User: The target is a cystatin domain-containing protein from Percomorphaceae.

Target sequence: MMGLKTLLLVSLLAVLSDRSVAGSHRGGRLMPGAPFNISRNDRGLQQVVLTTTYSFNNQSNDAFLFRPSAIRRAQRQIVKGIRYIVDLEISRTVCRKRDHDNILSKCDFQPEGRLHQTFQCHFEVWLIPWQQETKILVFLCGP

Starting minibinder: SQEEFEAKMMGLFAGMRLLELLLKDIEEHPENYSGEFVELARDTRDRHLKVFNNADPAAPDYFSAYAEIYGDLLAHPDFKAFMAQ

All structures and outcomes here are computed predictions rather than measurements.

Is the Phe13Leu, Arg17Gln, Leu74Asp variant predicted to improve on the starting binder?

Advisor: No, it's a predicted step backward. In the binder's first helix, Leu13 loses phenylalanine's contacts with target Gly81 and Pro129, while Gln17 loses arginine's contact with target Trp130 and hydrogen bond to Gln132. Asp74 puts a charge near target Leu9 and Leu13, and the pose shifts. Any of these could contribute.

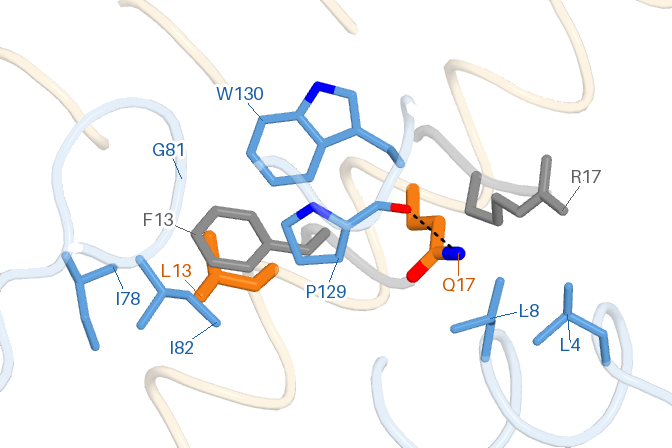
Phe13Leu and Arg17Gln near target Leu8, Ile78 and Trp130, with old side chains gray, new ones orange and target residues blue. Here and below, any dashes link polar atoms that lie close in one sampled model; a bond that most other predictions lack is treated as absent in the text.

User: Evaluate the effect of Glu6Thr, Lys8Asn and Phe82Asn on predicted affinity.

Advisor: Predicted affinity decreases. Binder Glu6 and Lys8 form salt bridges with target Arg76 and Asp18, respectively, which their neutral replacements cannot keep. Thr6 also loses target Ile78, and Asn82 trades aromatic packing against target Lys5 for a hydrogen bond. Which change matters most is unclear.

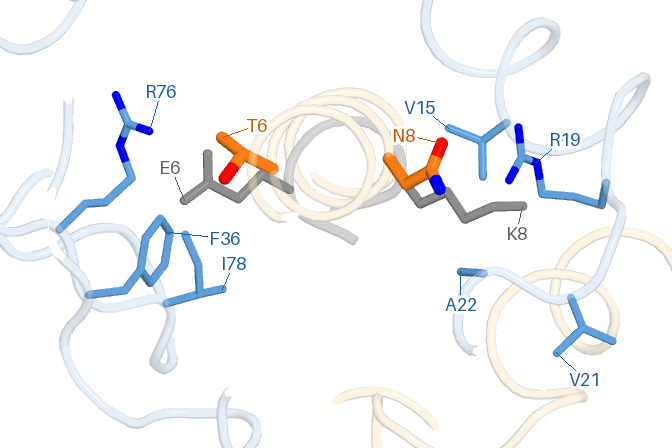
Lys8Asn and Glu6Thr with target Val15, Phe36, Arg76 and Ile78.

User: What's Phe82Trp likely to do to binding?

Advisor: Likely nothing. In the binder's last helix, either ring rests against target Lys5, and the backbone hydrogen bond to that residue persists.

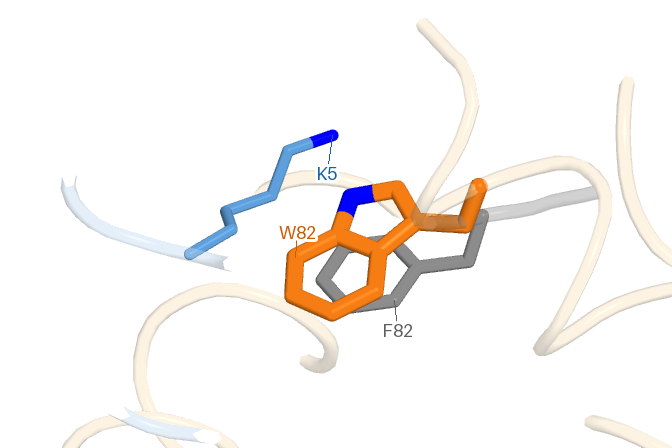
Phe82Trp beside target Lys5.

User: Is the Ser1Asp, Phe52Tyr, Tyr66Leu variant expected to beat the running best?

Advisor: No, it's a large predicted step backward, with no reliable placement on the target. Binder Ser1 and Tyr66 only graze the target beforehand, whereas Phe52, in the second helix, lies against target Lys80 and Trp130. An added hydroxyl may fit poorly there, though its effect isn't isolated.

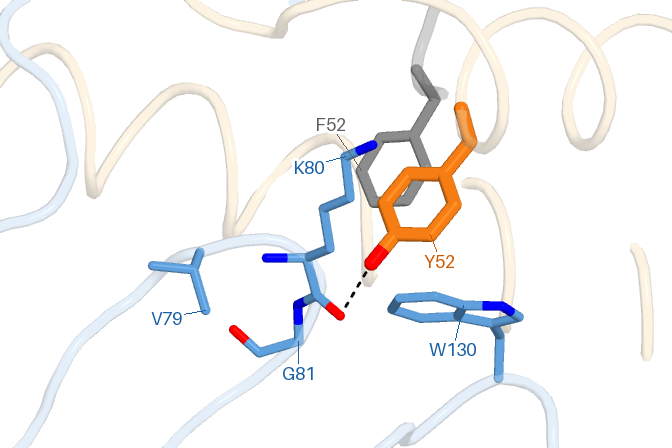
Phe52Tyr near target Lys80 and Trp130.

User: How does Leu18Ala affect computed affinity?

Advisor: Computed affinity decreases. Binder Leu18 reaches Lys5, Leu8 and Leu9 on a target helix. The much shorter alanine meets Leu7 and Leu8 instead, and the pose shifts, suggesting that leucine helps seat this version of the binder.

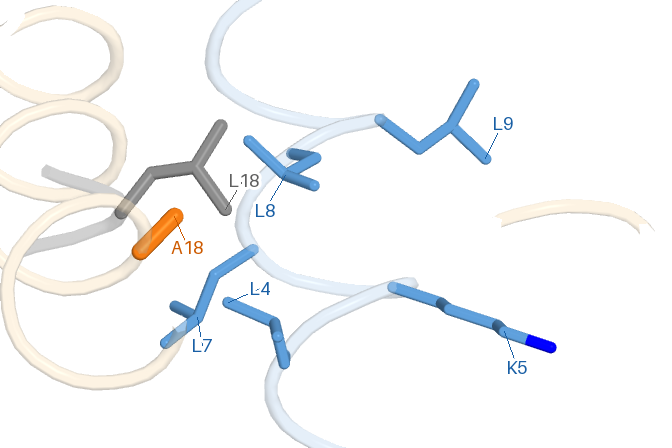
Leu18Ala beside target Lys5, Leu7, Leu8 and Leu9.

User: What are Leu18Ala, His29Asn and Phe52Met together likely to do?

Advisor: Likely enhance binding, making this the running best. Binder Ala18 touches only target Leu8, and loop position 29 has no consistent contact before or after. Met52 retains target Lys80 and Trp130, while binder Met9 and Phe13 gain target Val79.

Since Leu18Ala alone fares worse, the benefit appears to depend on one or both of the other changes. Flexible methionine may let the neighboring surfaces settle together.

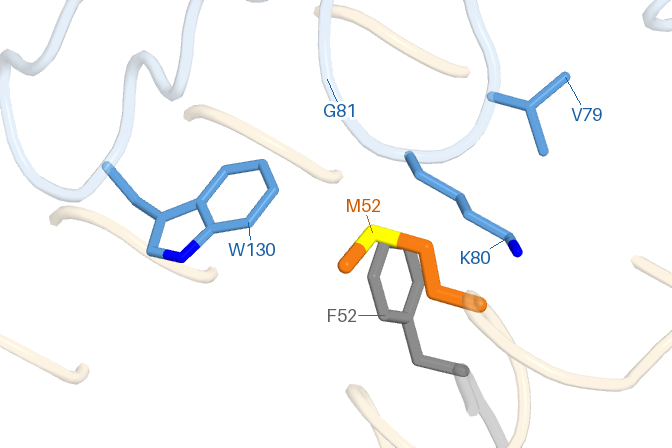
Phe52Met near target Val79, Lys80 and Trp130.

User: Is the Phe13Tyr, Ala18Pro, Ala58Leu variant a predicted improvement?

Advisor: No, it's predicted to be far worse, and no credible complex emerges. Binder Phe13 sits among target Ile78, Val79, Gly81, Pro129 and Trp130, a largely nonpolar site that may not accommodate a hydroxyl. Pro18 could distort the first helix, and Leu58 adds bulk to a loop near target Pro32.

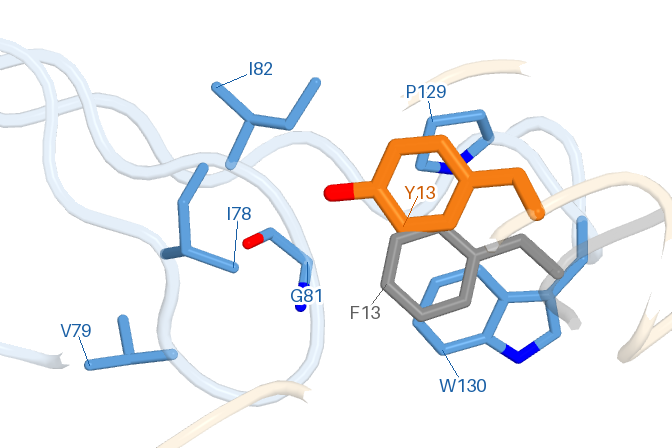
Phe13Tyr among target Ile78, Val79, Pro129 and Trp130.

User: Evaluate Ala18Arg, Pro57Ile and Phe63Leu for their effect on modelled affinity.

Advisor: Modelled affinity falls sharply, leaving the binding arrangement uncertain. Arg18 brings a long, charged side chain to where alanine meets target Leu8. Ile57 replaces a rigid loop proline that lies against target Gly33 and Val79. Either could be costly, while binder Phe63 only brushes target Val15 to begin with.

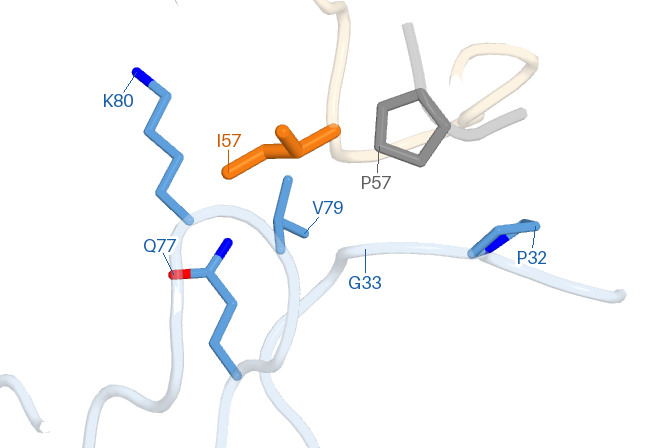
Pro57Ile near target Pro32, Gly33 and Val79, with the variant overlaid on the earlier design's pose.

User: What are Pro57Gln, Phe63Lys and Phe82Ala likely to do to binding?

Advisor: Likely diminish it greatly, with no dependable pose. The binder again loses Pro57, along with the rings near target Val15 and Lys5. Both designs lacking this proline fare badly, hinting that it shapes the loop, but both carry other changes.

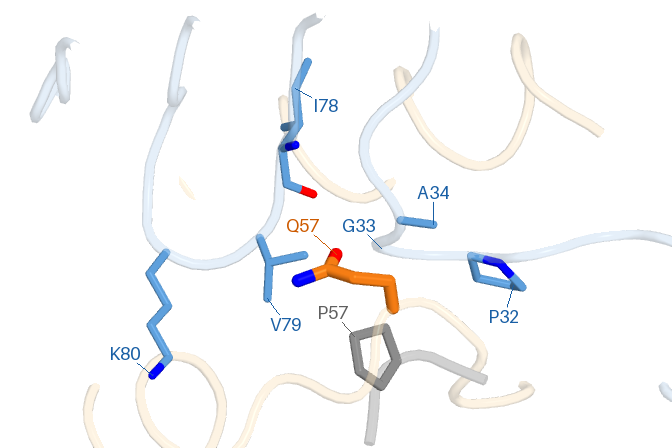
Pro57Gln near target Pro32, Gly33 and Val79, with the variant superimposed on the earlier design's pose.

User: Is the Ala14Pro, Phe82Tyr, Gln85His variant expected to improve on the running best?

Advisor: No, it's a major predicted setback, without a convincing bound structure. Binder Ala14 faces target Leu8 from the middle of the first helix, where proline would interrupt backbone hydrogen bonding. That seems a likelier cause than the milder changes near target Lys5, although none is tested alone.

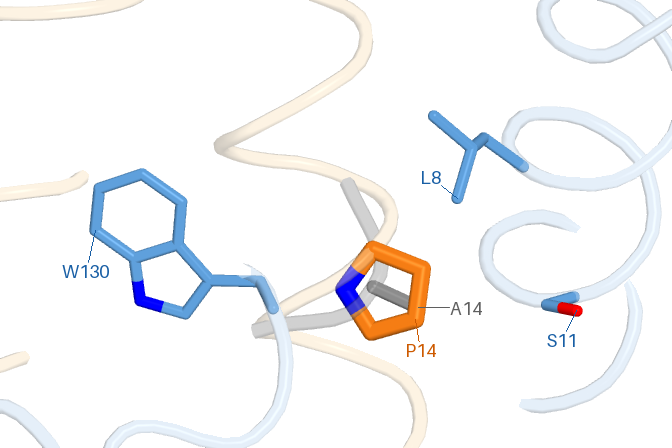
Ala14Pro near target Leu8, Ser11 and Trp130.

User: Evaluate the predicted effect of Gln2Glu, Leu12Ser and Ala67Arg on affinity.

Advisor: Predicted affinity drops steeply, and the binder's placement becomes unreliable. Ser12 removes the greasy side chain that meets target Val15. Glu2 and Arg67 introduce charges near target Phe36 and Leu16, respectively. All three plausibly suit their hydrophobic surroundings less well.

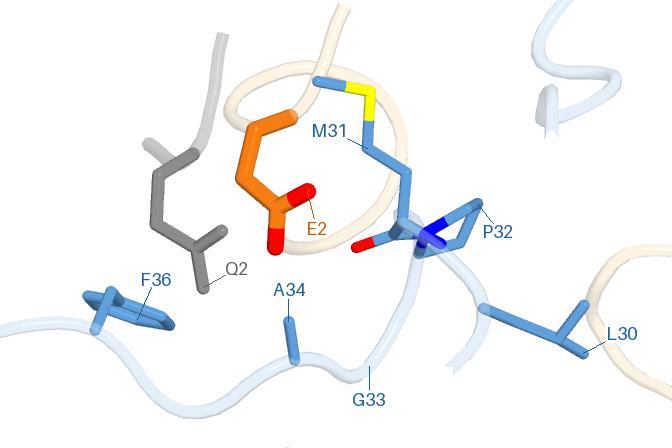
Gln2Glu near target Leu30, Pro32 and Phe36.

User: What are Glu3Asp, Phe5Tyr and Ala67Val likely to do?

Advisor: Likely enhance binding, and all three carry forward. Binder Tyr5 keeps phenylalanine's contacts with target Pro32 and Gly33 and adds hydrogen bonds to the target backbone at Gly33 and Ile78, so this hydroxyl has polar partners. In the third helix, Val67 rests against target Leu16, which alanine only skims. Position 3 makes no lasting contact either way. Tyr5 and Val67 are plausible contributors, but their shares are unknown.

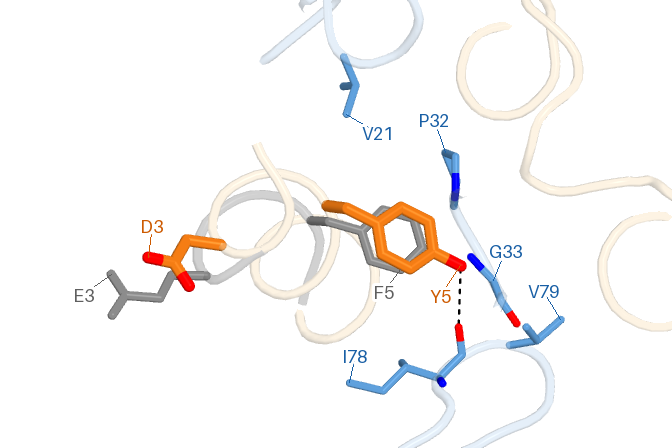
Phe5Tyr and Glu3Asp, with target Pro32, Gly33 and Ile78.

User: Is the Tyr5Asn, Leu12Val, Met83Arg variant a predicted improvement?

Advisor: No, it's a large predicted step backward, with no trustworthy pose. Asn5 lacks the ring and reach that tyrosine uses at target Pro32, Gly33 and Ile78. Val12 shortens the side chain facing target Val15, and Arg83 puts a positive charge near target Lys5. Each could hurt.

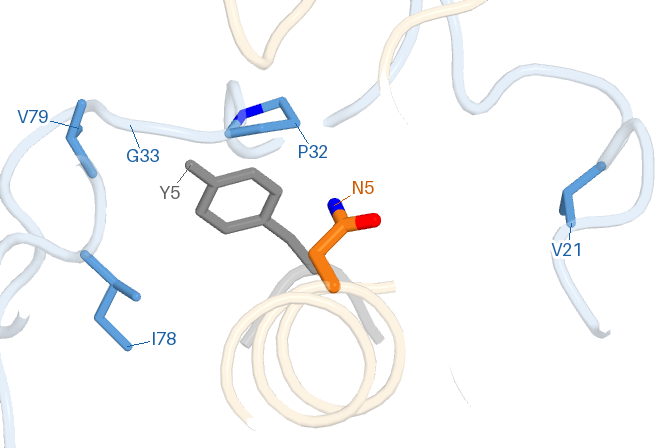
Tyr5Asn near target Pro32, Gly33 and Ile78.

User: Evaluate the effect of Phe82Trp on the running best's computed affinity.

Advisor: Computed affinity increases, so Trp82 is kept. Its own contacts don't explain the gain, since the packing and backbone hydrogen bond with target Lys5 remain as before. Elsewhere, binder Lys8 gains target Val15, and binder Ala14 and Arg17 gain target Leu8, while some other contacts disappear. The same change is neutral in the starting binder, so its value seems to depend on the surrounding sequence.

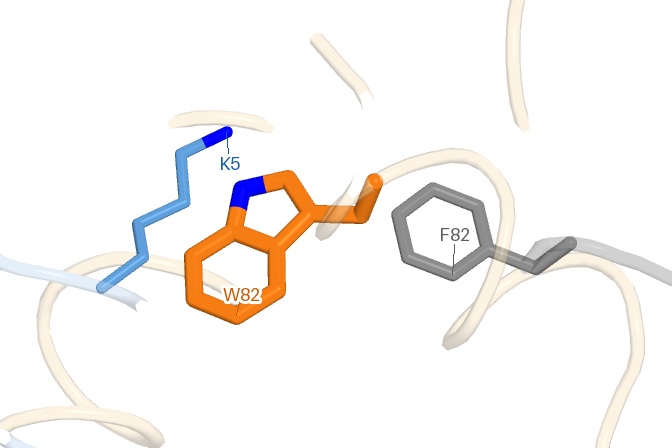
Phe82Trp beside target Lys5, with the old binder overlaid on the new pose.

User: What's Lys8Ser likely to do to binding?

Advisor: Likely nothing, and Lys8 stays. Serine keeps the contact with target Val15 but loses the salt bridge to target Asp18. That bridge appears dispensable here, perhaps because water competes for both charges.

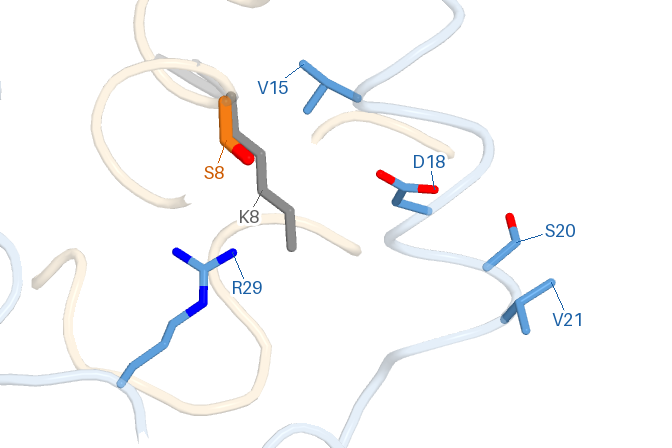
Lys8Ser near target Val15 and Asp18.

User: Is the Leu12Glu variant expected to improve on the running best?

Advisor: No, it's a large predicted step backward. Binder Leu12 sits against target Val15, whereas glutamate hardly reaches it, and binder Lys8 loses Val15 too. A charge is probably a poor match for this nonpolar patch. The serine and valine designs also fit a preference for leucine, but only this change isolates the position.

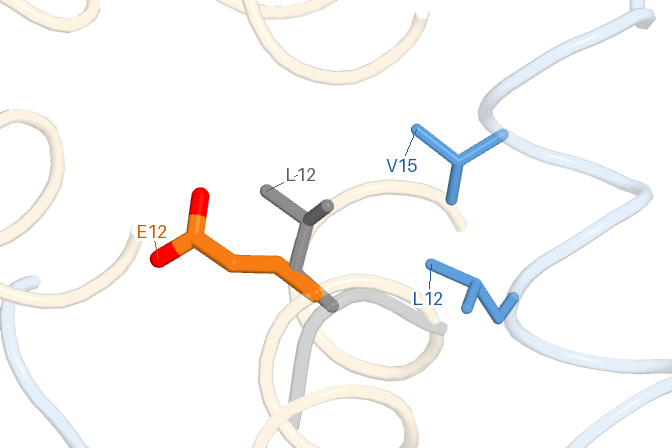
Leu12Glu in the binder, near the target's Leu12 and Val15.

User: Which design is best overall, and what does this target want from a binder?

Advisor: The best carries Glu3Asp, Phe5Tyr, Leu18Ala, His29Asn, Phe52Met, Ala67Val and Phe82Trp. It is predicted to bind far better than the start, with a confidently modelled interface.

Its sequence is: SQDEYEAKMMGLFAGMRALELLLKDIEENPENYSGEFVELARDTRDRHLKVMNNADPAAPDYFSAYVEIYGDLLAHPDFKAWMAQ

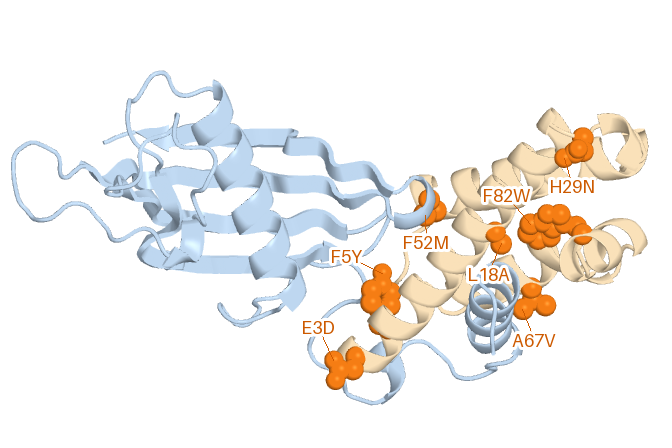
The whole final complex, with the target pale blue, the binder pale orange and side chains that differ from the start as orange spheres.

The predictions favor an unbroken first helix with a largely hydrophobic face. The clearest preference is for binder Leu12 against target Val15. Binder Met9, Met10 and Phe13 cover the region around target Ile78, with Phe13 also reaching Trp130. Polar groups sit where they have partners: binder Tyr5 at the target's Ile78 backbone, Glu6 at target Arg76, and Arg17 at target Trp130 and Gln132. Position 8 tolerates serine.

Beyond that helix, the favored design has flexible Met52 against target Lys80 and Trp130, rigid Pro57 against target Pro32 and Val79, nonpolar Val67 against target Leu16, and aromatic Trp82 against target Lys5. The value of Trp82 and Ala18 depends on context.

The predictions argue against a negative charge at binder position 12. More tentatively, because these changes come in groups, they disfavor prolines within the first helix, replacing Pro57, shrinking the rings at positions 5 and 13, adding hydroxyls at 13 or 52, and placing charges against the target's leucine-rich helix.